Mutational analysis of a minibinder against a Micromonosporaceae Hsp90 activator homologue

The target was an Activator of Hsp90 ATPase homologue 1/2-like C-terminal domain-containing protein from Micromonosporaceae. Its site consisted mostly of loops bearing both hydrophobic and polar residues, with contributions from helices and strands. All structures and outcomes described here were predicted computationally, and none was tested by experiment.

Target sequence: MESGRAAVTRIVHLPHSDSEDGDMPQEKTTSATRTATKSTTARKPKPPNYDPFVRHSVTVATDRETAFKVFLENFPQWWPENFRTTKVGAPLGVDPKKGGRLYEIDEQGEEHTFGLIRTVDAPDTLAVGWRLNGFGRIDPDNASEFTVTFVRDGQKKTRVEVEHTHFDRMGTKHAKRVRNGMDKGWPTILASFEKRIKEVTAT

Starting binder sequence: MTEEERDLELLRRLYREYDAARAVFWRFKLDHGGAGDLTPEEEARYQRYKRRFYAARSRYIKQRAKVRAQ

Structure prediction before any mutation:
Amino acid sequence: MESGRAAVTRIVHLPHSDSEDGDMPQEKTTSATRTATKSTTARKPKPPNYDPFVRHSVTVATDRETAFKVFLENFPQWWPENFRTTKVGAPLGVDPKKGGRLYEIDEQGEEHTFGLIRTVDAPDTLAVGWRLNGFGRIDPDNASEFTVTFVRDGQKKTRVEVEHTHFDRMGTKHAKRVRNGMDKGWPTILASFEKRIKEVTAT
Amino acid sequence: MTEEERDLELLRRLYREYDAARAVFWRFKLDHGGAGDLTPEEEARYQRYKRRFYAARSRYIKQRAKVRAQ
């Protein structure tokens, strides 16, 4: 009996080396030169060429406690399919606590963590480190962040406010595209959440 | 080159193909706000990118399983 396979097993964790390749349109071929002046003085940080904040809201017909619980604990039931990284219908999971994970499970049972829950202040505030970049790669070192605030909005209504920030962590070449994509995407995401609220409160 | 080395090289190639297909599909989705109101031409592109992505992913995952079994 020989064991001619042991060496390969040591490298079963092929990392997602998500920073190396991608189909990346250049914003510009170079940042140089149309008005370029060489300068050695201390310079201000360049302002971003995009609004660094994505803000959207939806009002749902339920109380804050219910809205908070559904957002976090039912995340796997309402998170839209078009914002998932695995096969259609693949399971999502959540560990609904500070330090807990948002993850997908692939066909071989491997878990892929795309979010880290940073704040759970029920029923007021949820904050998530969002590891999924604009190319569908999980980047554990360069997470953007979204904060969800649940505000009473009249009798038995809750305004659910999302602020998504820190796109600059993806590098200046990619941050604008991802920011703009999420700005277009969050209304759809929040509509999916509102639909889930209607489903769970209609009985 | 050993069979194990060839299998690892194939795994790395399939990952690159999967990663490239993923980037194309995800960029399209982001550019269209998660594939909401698509024209018929955009819907055809969406379905093509989606198919290529899942095919490349399937090949990668199958090879990953093979390498892990070694």
């Amino acid at each position: 009996m020989e064991s001619g396979r042991a060496a390969v097993t040591r490298i079963v964790h092929l990392p997602h080396s998500d920073s190396e390749d991608g189909d990346m349109p250049q914003e510009k071929t170079t940042s140089a030169t149309r008005t370029a002046t060489k300068s050695t003085t201390a310079r201000k940080p360049k302002p971003p060429n995009y609004d660094p904040f994505v803000r959207h809201s939806v009002t749902v017909a339920t109380d804050r406690e219910t809205a908070f619980k559904v957002f976090l604990e039912n995340f796997p039931q309402w998170w839209p399919e078009n914002f998932r990284t695995t096969k259609v219908g693949a399971p999502l999971g959540v560990d609904p606590k500070k330090g807990g994970r948002l993850y997908e499970i692939d066909e071989q049972g491997e878990e892929h963590t795309f979010g880290l829950i940073r704040t759970v202040d029920a029923p007021d505030t949820l904050a998530v480190g969002w590891r999924l970049n604009g190319f569908g790669r999980i980047d554990p070192d360069n997470a953007s962040e979204f904060t969800v605030t649940f505000v009473r909005d009249g009798q038995k209504k809750t305004r659910v406010e999302v602020e998504h920030t820190h796109f600059d962590r993806m590098g200046t070449k990619h941050a604008k595209r991802v920011r703009n994509g999420m700005d277009k995407g969050w209304p759809t995401i929040l509509a999916s959440f509102e639909k889930r609220i209607k489903e769970v409160t209609a009985t | 080159m050993t069979e194990e080395e060839r299998d690892l090289e194939l795994l790395r190639r399939l990952y690159r193909e999967y990663d490239a297909a993923r980037a194309v599909f995800w960029r399209f989705k982001l550019d269209h706000g998660g594939a909401g109101d698509l024209t018929p031409e955009e819907e055809a592109r969406y379905q093509r990118y989606k198919r290529r992505f899942y095919a490349a992913r399937s090949r990668y995952i199958k090879q990953r399983a093979k390498v892990r079994a070694q």

The 70-residue binder met the target with two helices and their connecting loop. Helix 1 lay against target Phe83, Phe135 and their neighbours, while helix 2 ran past target Thr86 towards Glu110. Each mutant was made from the current lead and compared with it.

G36V altered a binder loop glycine that had no steady contact with the target. The modelled interface improved, and the mutant became the current lead. Val36 rested against target Thr188, and the pose shifted. Valine probably supplied a small nonpolar contact with the threonine, and may also have restrained a flexible loop.

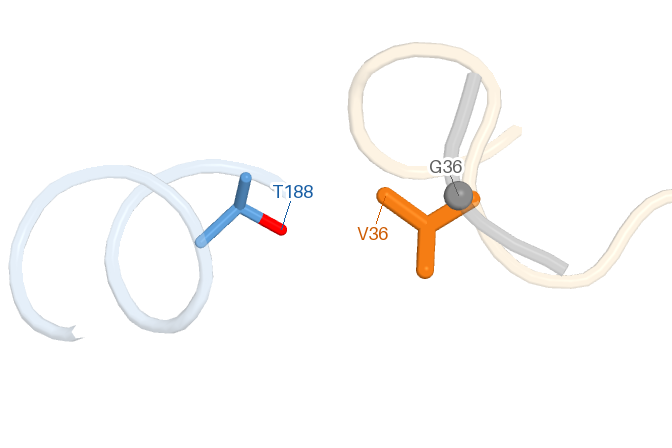
G36V beside target Thr188, with the old side chain in gray, the new one in orange and target residues in blue. These views use one predicted model apiece and draw its polar contacts as dashes; the text goes by what most predictions agree on, which may be fewer bonds.

R57Y replaced a helix 2 arginine that formed a salt bridge with target Glu107. Predicted binding was stronger, and the mutation was kept. In a shifted pose, Tyr57 lay against target Thr86 and Lys87. Covering the nonpolar parts of these side chains with a ring was apparently worth more than the charge pair.

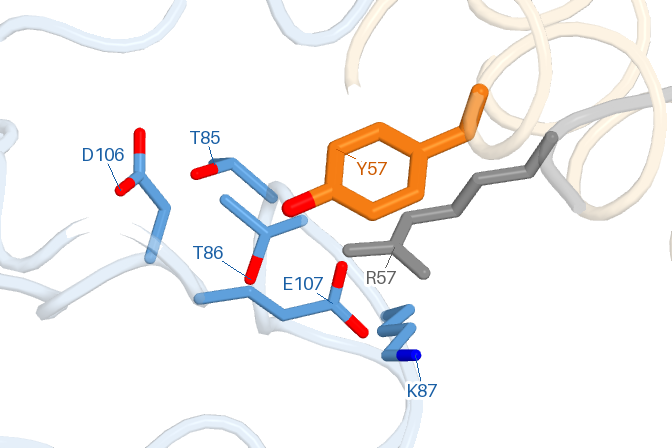
R57Y with target Thr86, Lys87 and Glu107.

Y15L+W26Y changed helix 1, where Tyr15 touched target Pro25 and Trp26 sat among target Thr85, Leu132, Phe135 and Gly136. The mutant came out far behind in the prediction and was dropped. It could not be placed reliably on the target. The likeliest cause was that tyrosine, being smaller, filled the tryptophan's largely hydrophobic site poorly, although Y15L may have contributed.

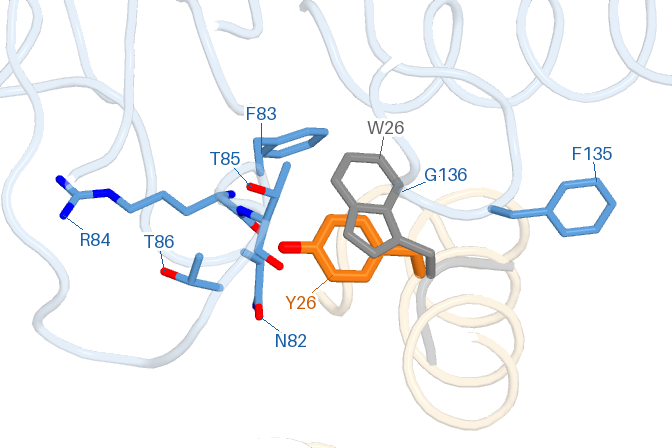
W26Y laid onto the earlier design's pose, with target Phe83, Thr85, Phe135 and Gly136.

W26Y+V36Q paired the same tryptophan replacement with a change at binder Val36, which now only grazed target Thr188. The combination was predicted to be severely damaging, so the lead stood. Again no dependable pose emerged. The shared mutation pointed to Trp26 as an anchor, though W26Y was never examined alone.

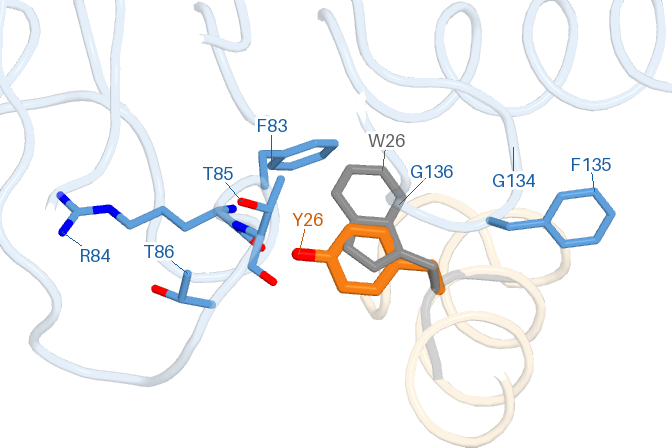
W26Y from this mutant, superimposed on the earlier pose near target Phe83, Thr85, Gly134 and Phe135.

R27V+K29R involved two helix 1 residues. Arg27 touched target Phe135 and lay against the like-charged target Arg177, while Lys29 contacted target Asn82 and hydrogen-bonded to its backbone. The modelled interface improved greatly, and both mutations were carried forward. Val27 retained the Phe135 contact, and Arg29 bonded to the backbone of target Arg84 as well as Asn82. The pose shifted, bringing binder Phe25 to target Val88 and binder Leu30 to target Phe83, while binder Asp31 lost its links to target Arg177 and Lys184. Relief of charge repulsion and the wider hydrogen-bonding reach of arginine were both plausible causes.

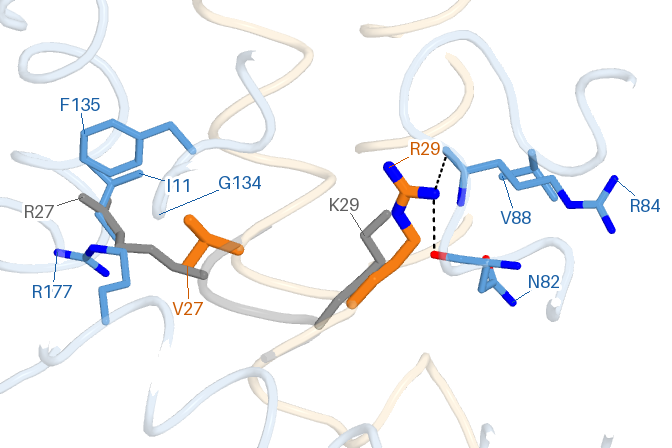
R27V and K29R with target Asn82, Arg84, Phe135 and Arg177.

R16K+R29K exchanged binder Arg16, which had no stable target contact, and Arg29, which bonded to the target backbone at Asn82 and Arg84. Predicted binding was essentially unchanged, and the lead was retained. Lys29 held on to Asn82 but lost Arg84, in a shifted pose. That extra bond therefore seemed dispensable, suggesting that R27V had supplied much of the preceding gain.

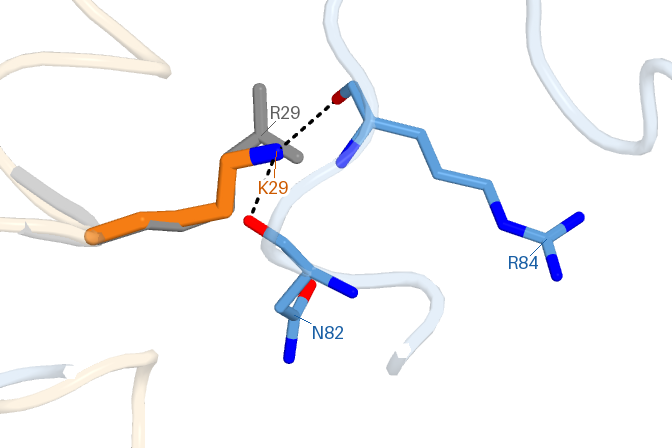
R29K with target Asn82 and Arg84, the old binder laid onto the new pose.

I61L changed a helix 2 residue that lay against target Gln108 and made a backbone hydrogen bond with it. The mutation was predicted to be tolerated, without benefit, and was not adopted. Leucine preserved both interactions, so the branching of this aliphatic side chain appeared to matter little.

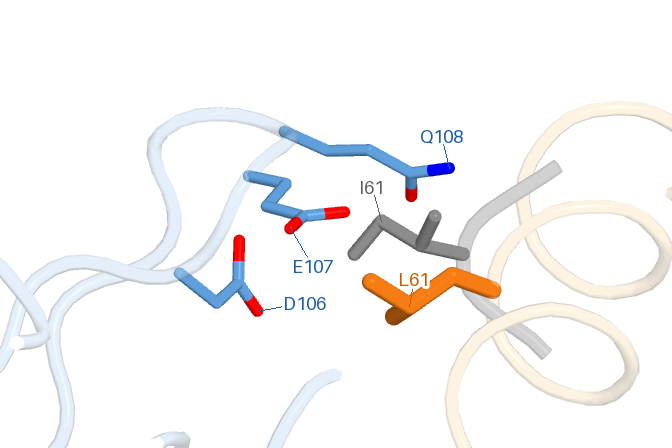
I61L with target Asp106, Glu107 and Gln108.

Y15Q+F53W replaced binder Tyr15, then in marginal contact with target Arg137, and helix 2 Phe53, which touched target Thr86. The mutant came out level in the prediction and was set aside. Gln15 made no steady contact, whereas Trp53 spread across target Thr85 to Val88, and binder Tyr18 and Arg22 gained hydrogen bonds to that loop's backbone. Either the added contacts were worth little or the loss of Tyr15 offset them.

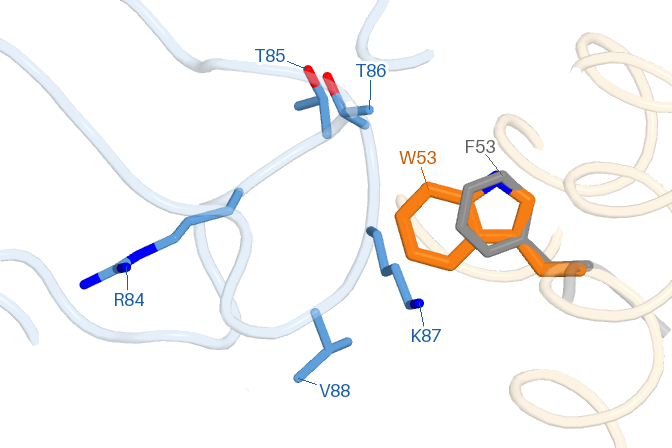
F53W beside the target loop from Arg84 to Val88.

L11Y+Y54A altered Leu11 in helix 1, which had no persistent contact in the current lead, and Tyr54 in helix 2, which touched target Lys87 and bonded to the backbone of target Val88. The pair was predicted to be advantageous and entered the lead. Tyr11 settled against target Met24, while Ala54 only brushed Val88. As the pose shifted, binder Tyr18 bonded to the backbone of target Thr86, and binder Asp31 regained its backbone bond to target Lys184. The gain may have come from the aromatic contact with methionine, from room to reposition helix 2, or from both.

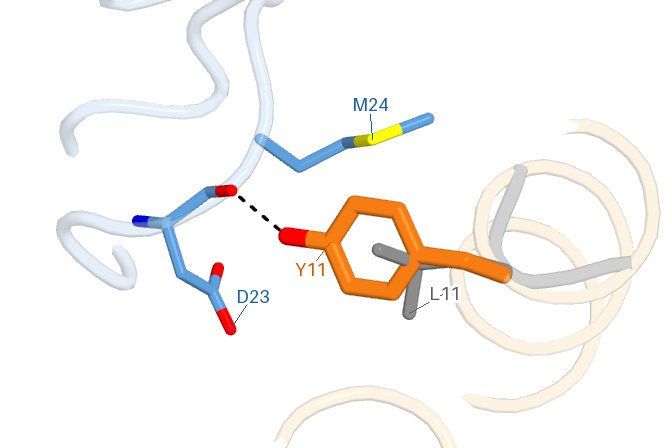
L11Y with target Asp23 and Met24, the old binder laid onto the new pose.

R64H replaced a helix 2 arginine that formed salt bridges with target Asp106 and Glu110 and a hydrogen bond with target Gln108. Predicted binding was weaker, and the arginine was kept. His64 made only glancing contact with Gln108, and the pose moved. Shorter and mostly uncharged, histidine was presumably a poor partner for this acidic patch.

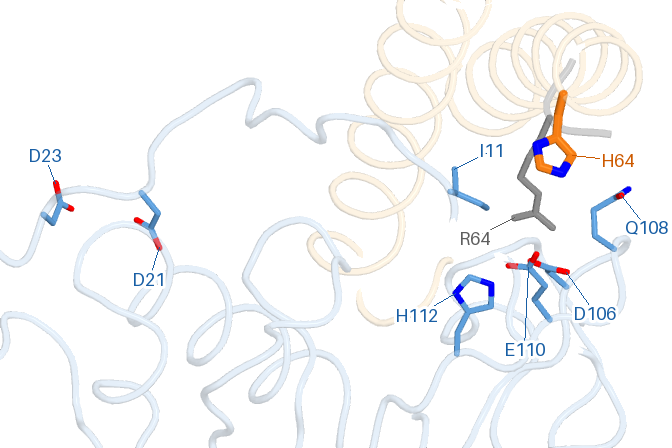
R64H with target Asp106, Gln108, Glu110 and His112.

D19A removed a helix 1 carboxylate that paired with target Arg137. The modelled interface neither improved nor deteriorated appreciably, and the lead stayed as it was. Ala19 lay just within reach of target Asp23 in a shifted pose. The salt bridge seemed to contribute little, as is common when a charge pair competes with water.

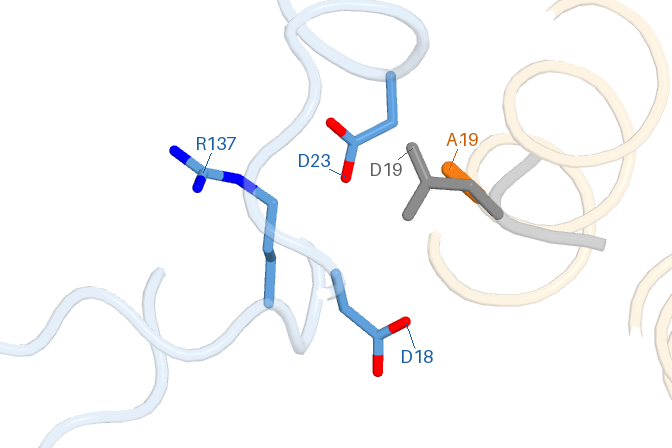
D19A with target Asp18, Asp23 and Arg137.

Y18F+A35I changed helix 1 Tyr18, hydrogen-bonded to the backbone of target Thr86, and binder loop Ala35, which scarcely reached target Asn82. This mutant came out behind in the prediction and was discarded. Phe18 had no steady contact. Ile35 pressed against Asn82, but the pose shifted and the backbone bonds from binder Gly34 to target Asn82 and from binder Asp31 to target Lys184 disappeared. Loss of the tyrosine hydroxyl or crowding of the loop could each have been responsible.

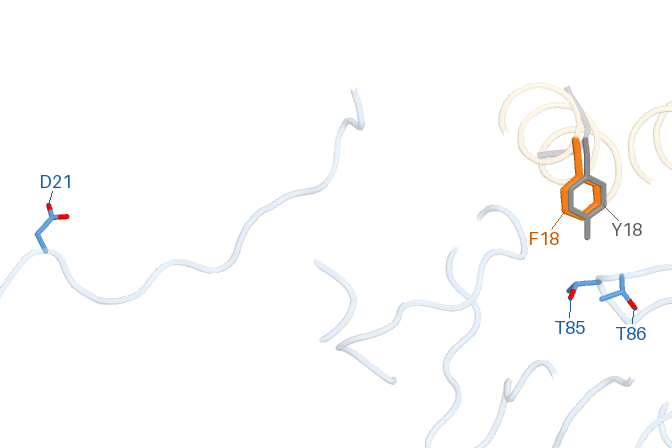
Y18F with target Asp21, Thr85 and Thr86.

Y57H+R68N modified helix 2, where Tyr57 now lay against target Lys87 and Glu107 and bonded to the latter's backbone, and Arg68 formed a salt bridge with target Glu110. The modelled interface deteriorated sharply, and neither mutation was kept. His57 hydrogen-bonded to Glu107 but lacked the tyrosine's packing, and Asn68 merely skimmed target Ile11. The shifted pose also separated binder Ala23 from target Phe135. Reduced packing and the lost charge pair probably explained the decline, in unknown proportions.

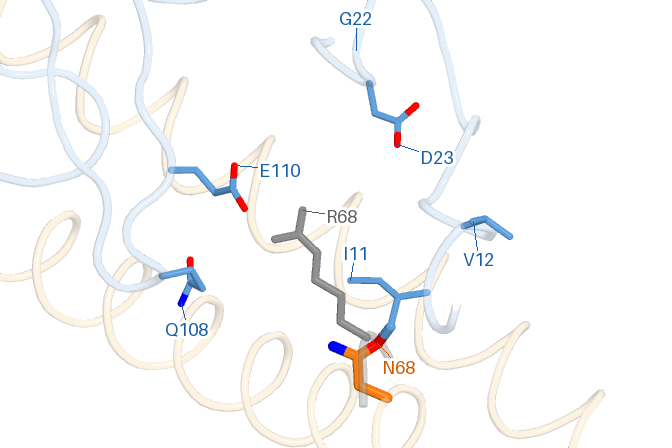
R68N with target Ile11, Val12, Gln108 and Glu110.

Y11M+L30K replaced binder Tyr11, which rested on target Met24, and Leu30, which contacted target Phe83 and Gly181. Predicted binding was far weaker, leaving the lead in place. No reliable binding arrangement was obtained. Placing a charged lysine in the hydrophobic patch shared with binder Trp26 was the more likely cause, but an effect of Y11M could not be excluded.

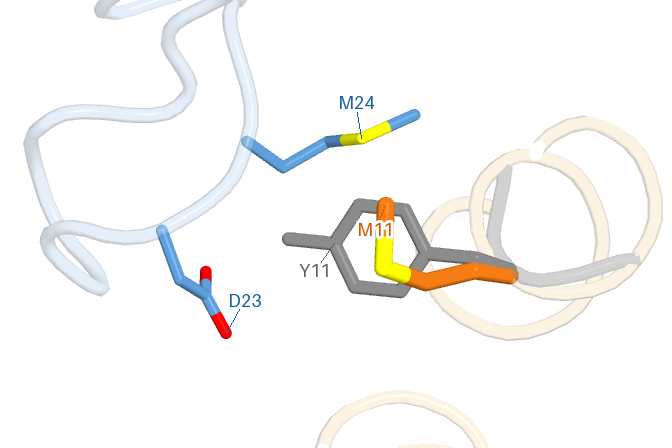
Y11M laid onto the earlier design's pose, with target Asp23 and Met24.

E9A changed a helix 1 glutamate with no regular target partner. It made no appreciable difference in the prediction and was not retained. Although the pose shifted, Ala9 also stayed clear of the target, consistent with a position outside the interface.

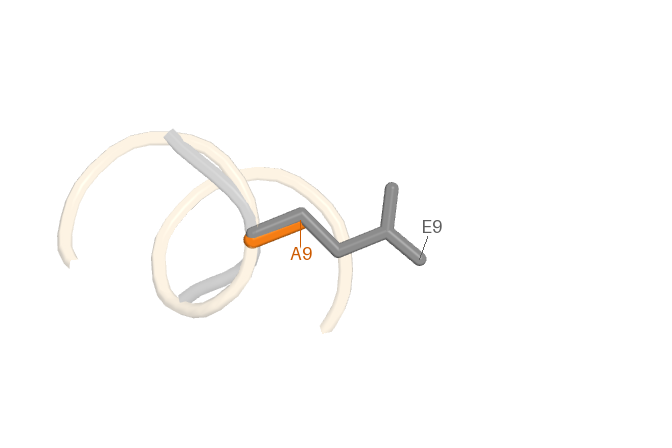
E9A with the old binder laid onto the new pose and no target residue near enough to be drawn.

The best design overall was G36V+R57Y+R27V+K29R+L11Y+Y54A. It came out far ahead of the starting binder in the prediction, and its interface was modelled with confidence.

Final binder sequence: MTEEERDLELYRRLYREYDAARAVFWVFRLDHGGAVDLTPEEEARYQRYKRRFAAAYSRYIKQRAKVRAQ

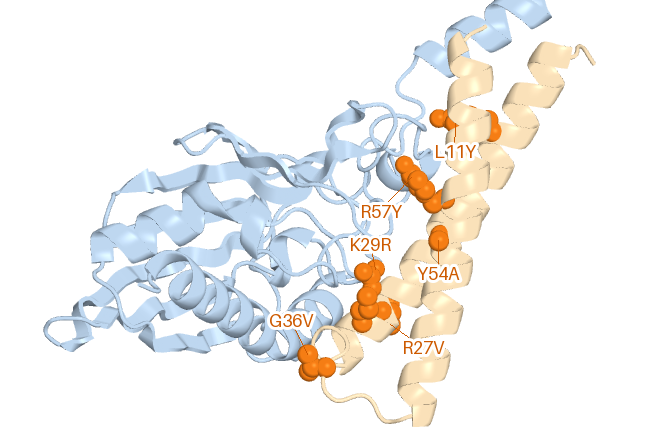
The final complex, with the target in pale blue, the binder in pale orange and side chains that differ from the start as orange spheres.

Taken together, the predictions favored a hydrophobic face on binder helix 1, with Trp26 and Leu30 against the target patch around Phe83 and Phe135, and a small uncharged residue at 27 beside target Arg177. On helix 2 they favored tyrosine at 57 against target Lys87, and arginine at 64, probably also at 68, facing the acidic patch of target Asp106 and Glu110. Valine suited binder loop position 36. Support for binder Tyr11, Tyr18 and small residues at 35 and 54 was less direct, since these, like positions 26, 27, 30 and 68, were varied only in pairs.

The predictions tolerated lysine or arginine at binder positions 16 and 29, leucine at 61, and alanine at 9 and 19. They disfavored mutants with a smaller ring at 26, a positive charge at 27 or 30, or short, largely neutral replacements for the arginines facing the target's acidic patch.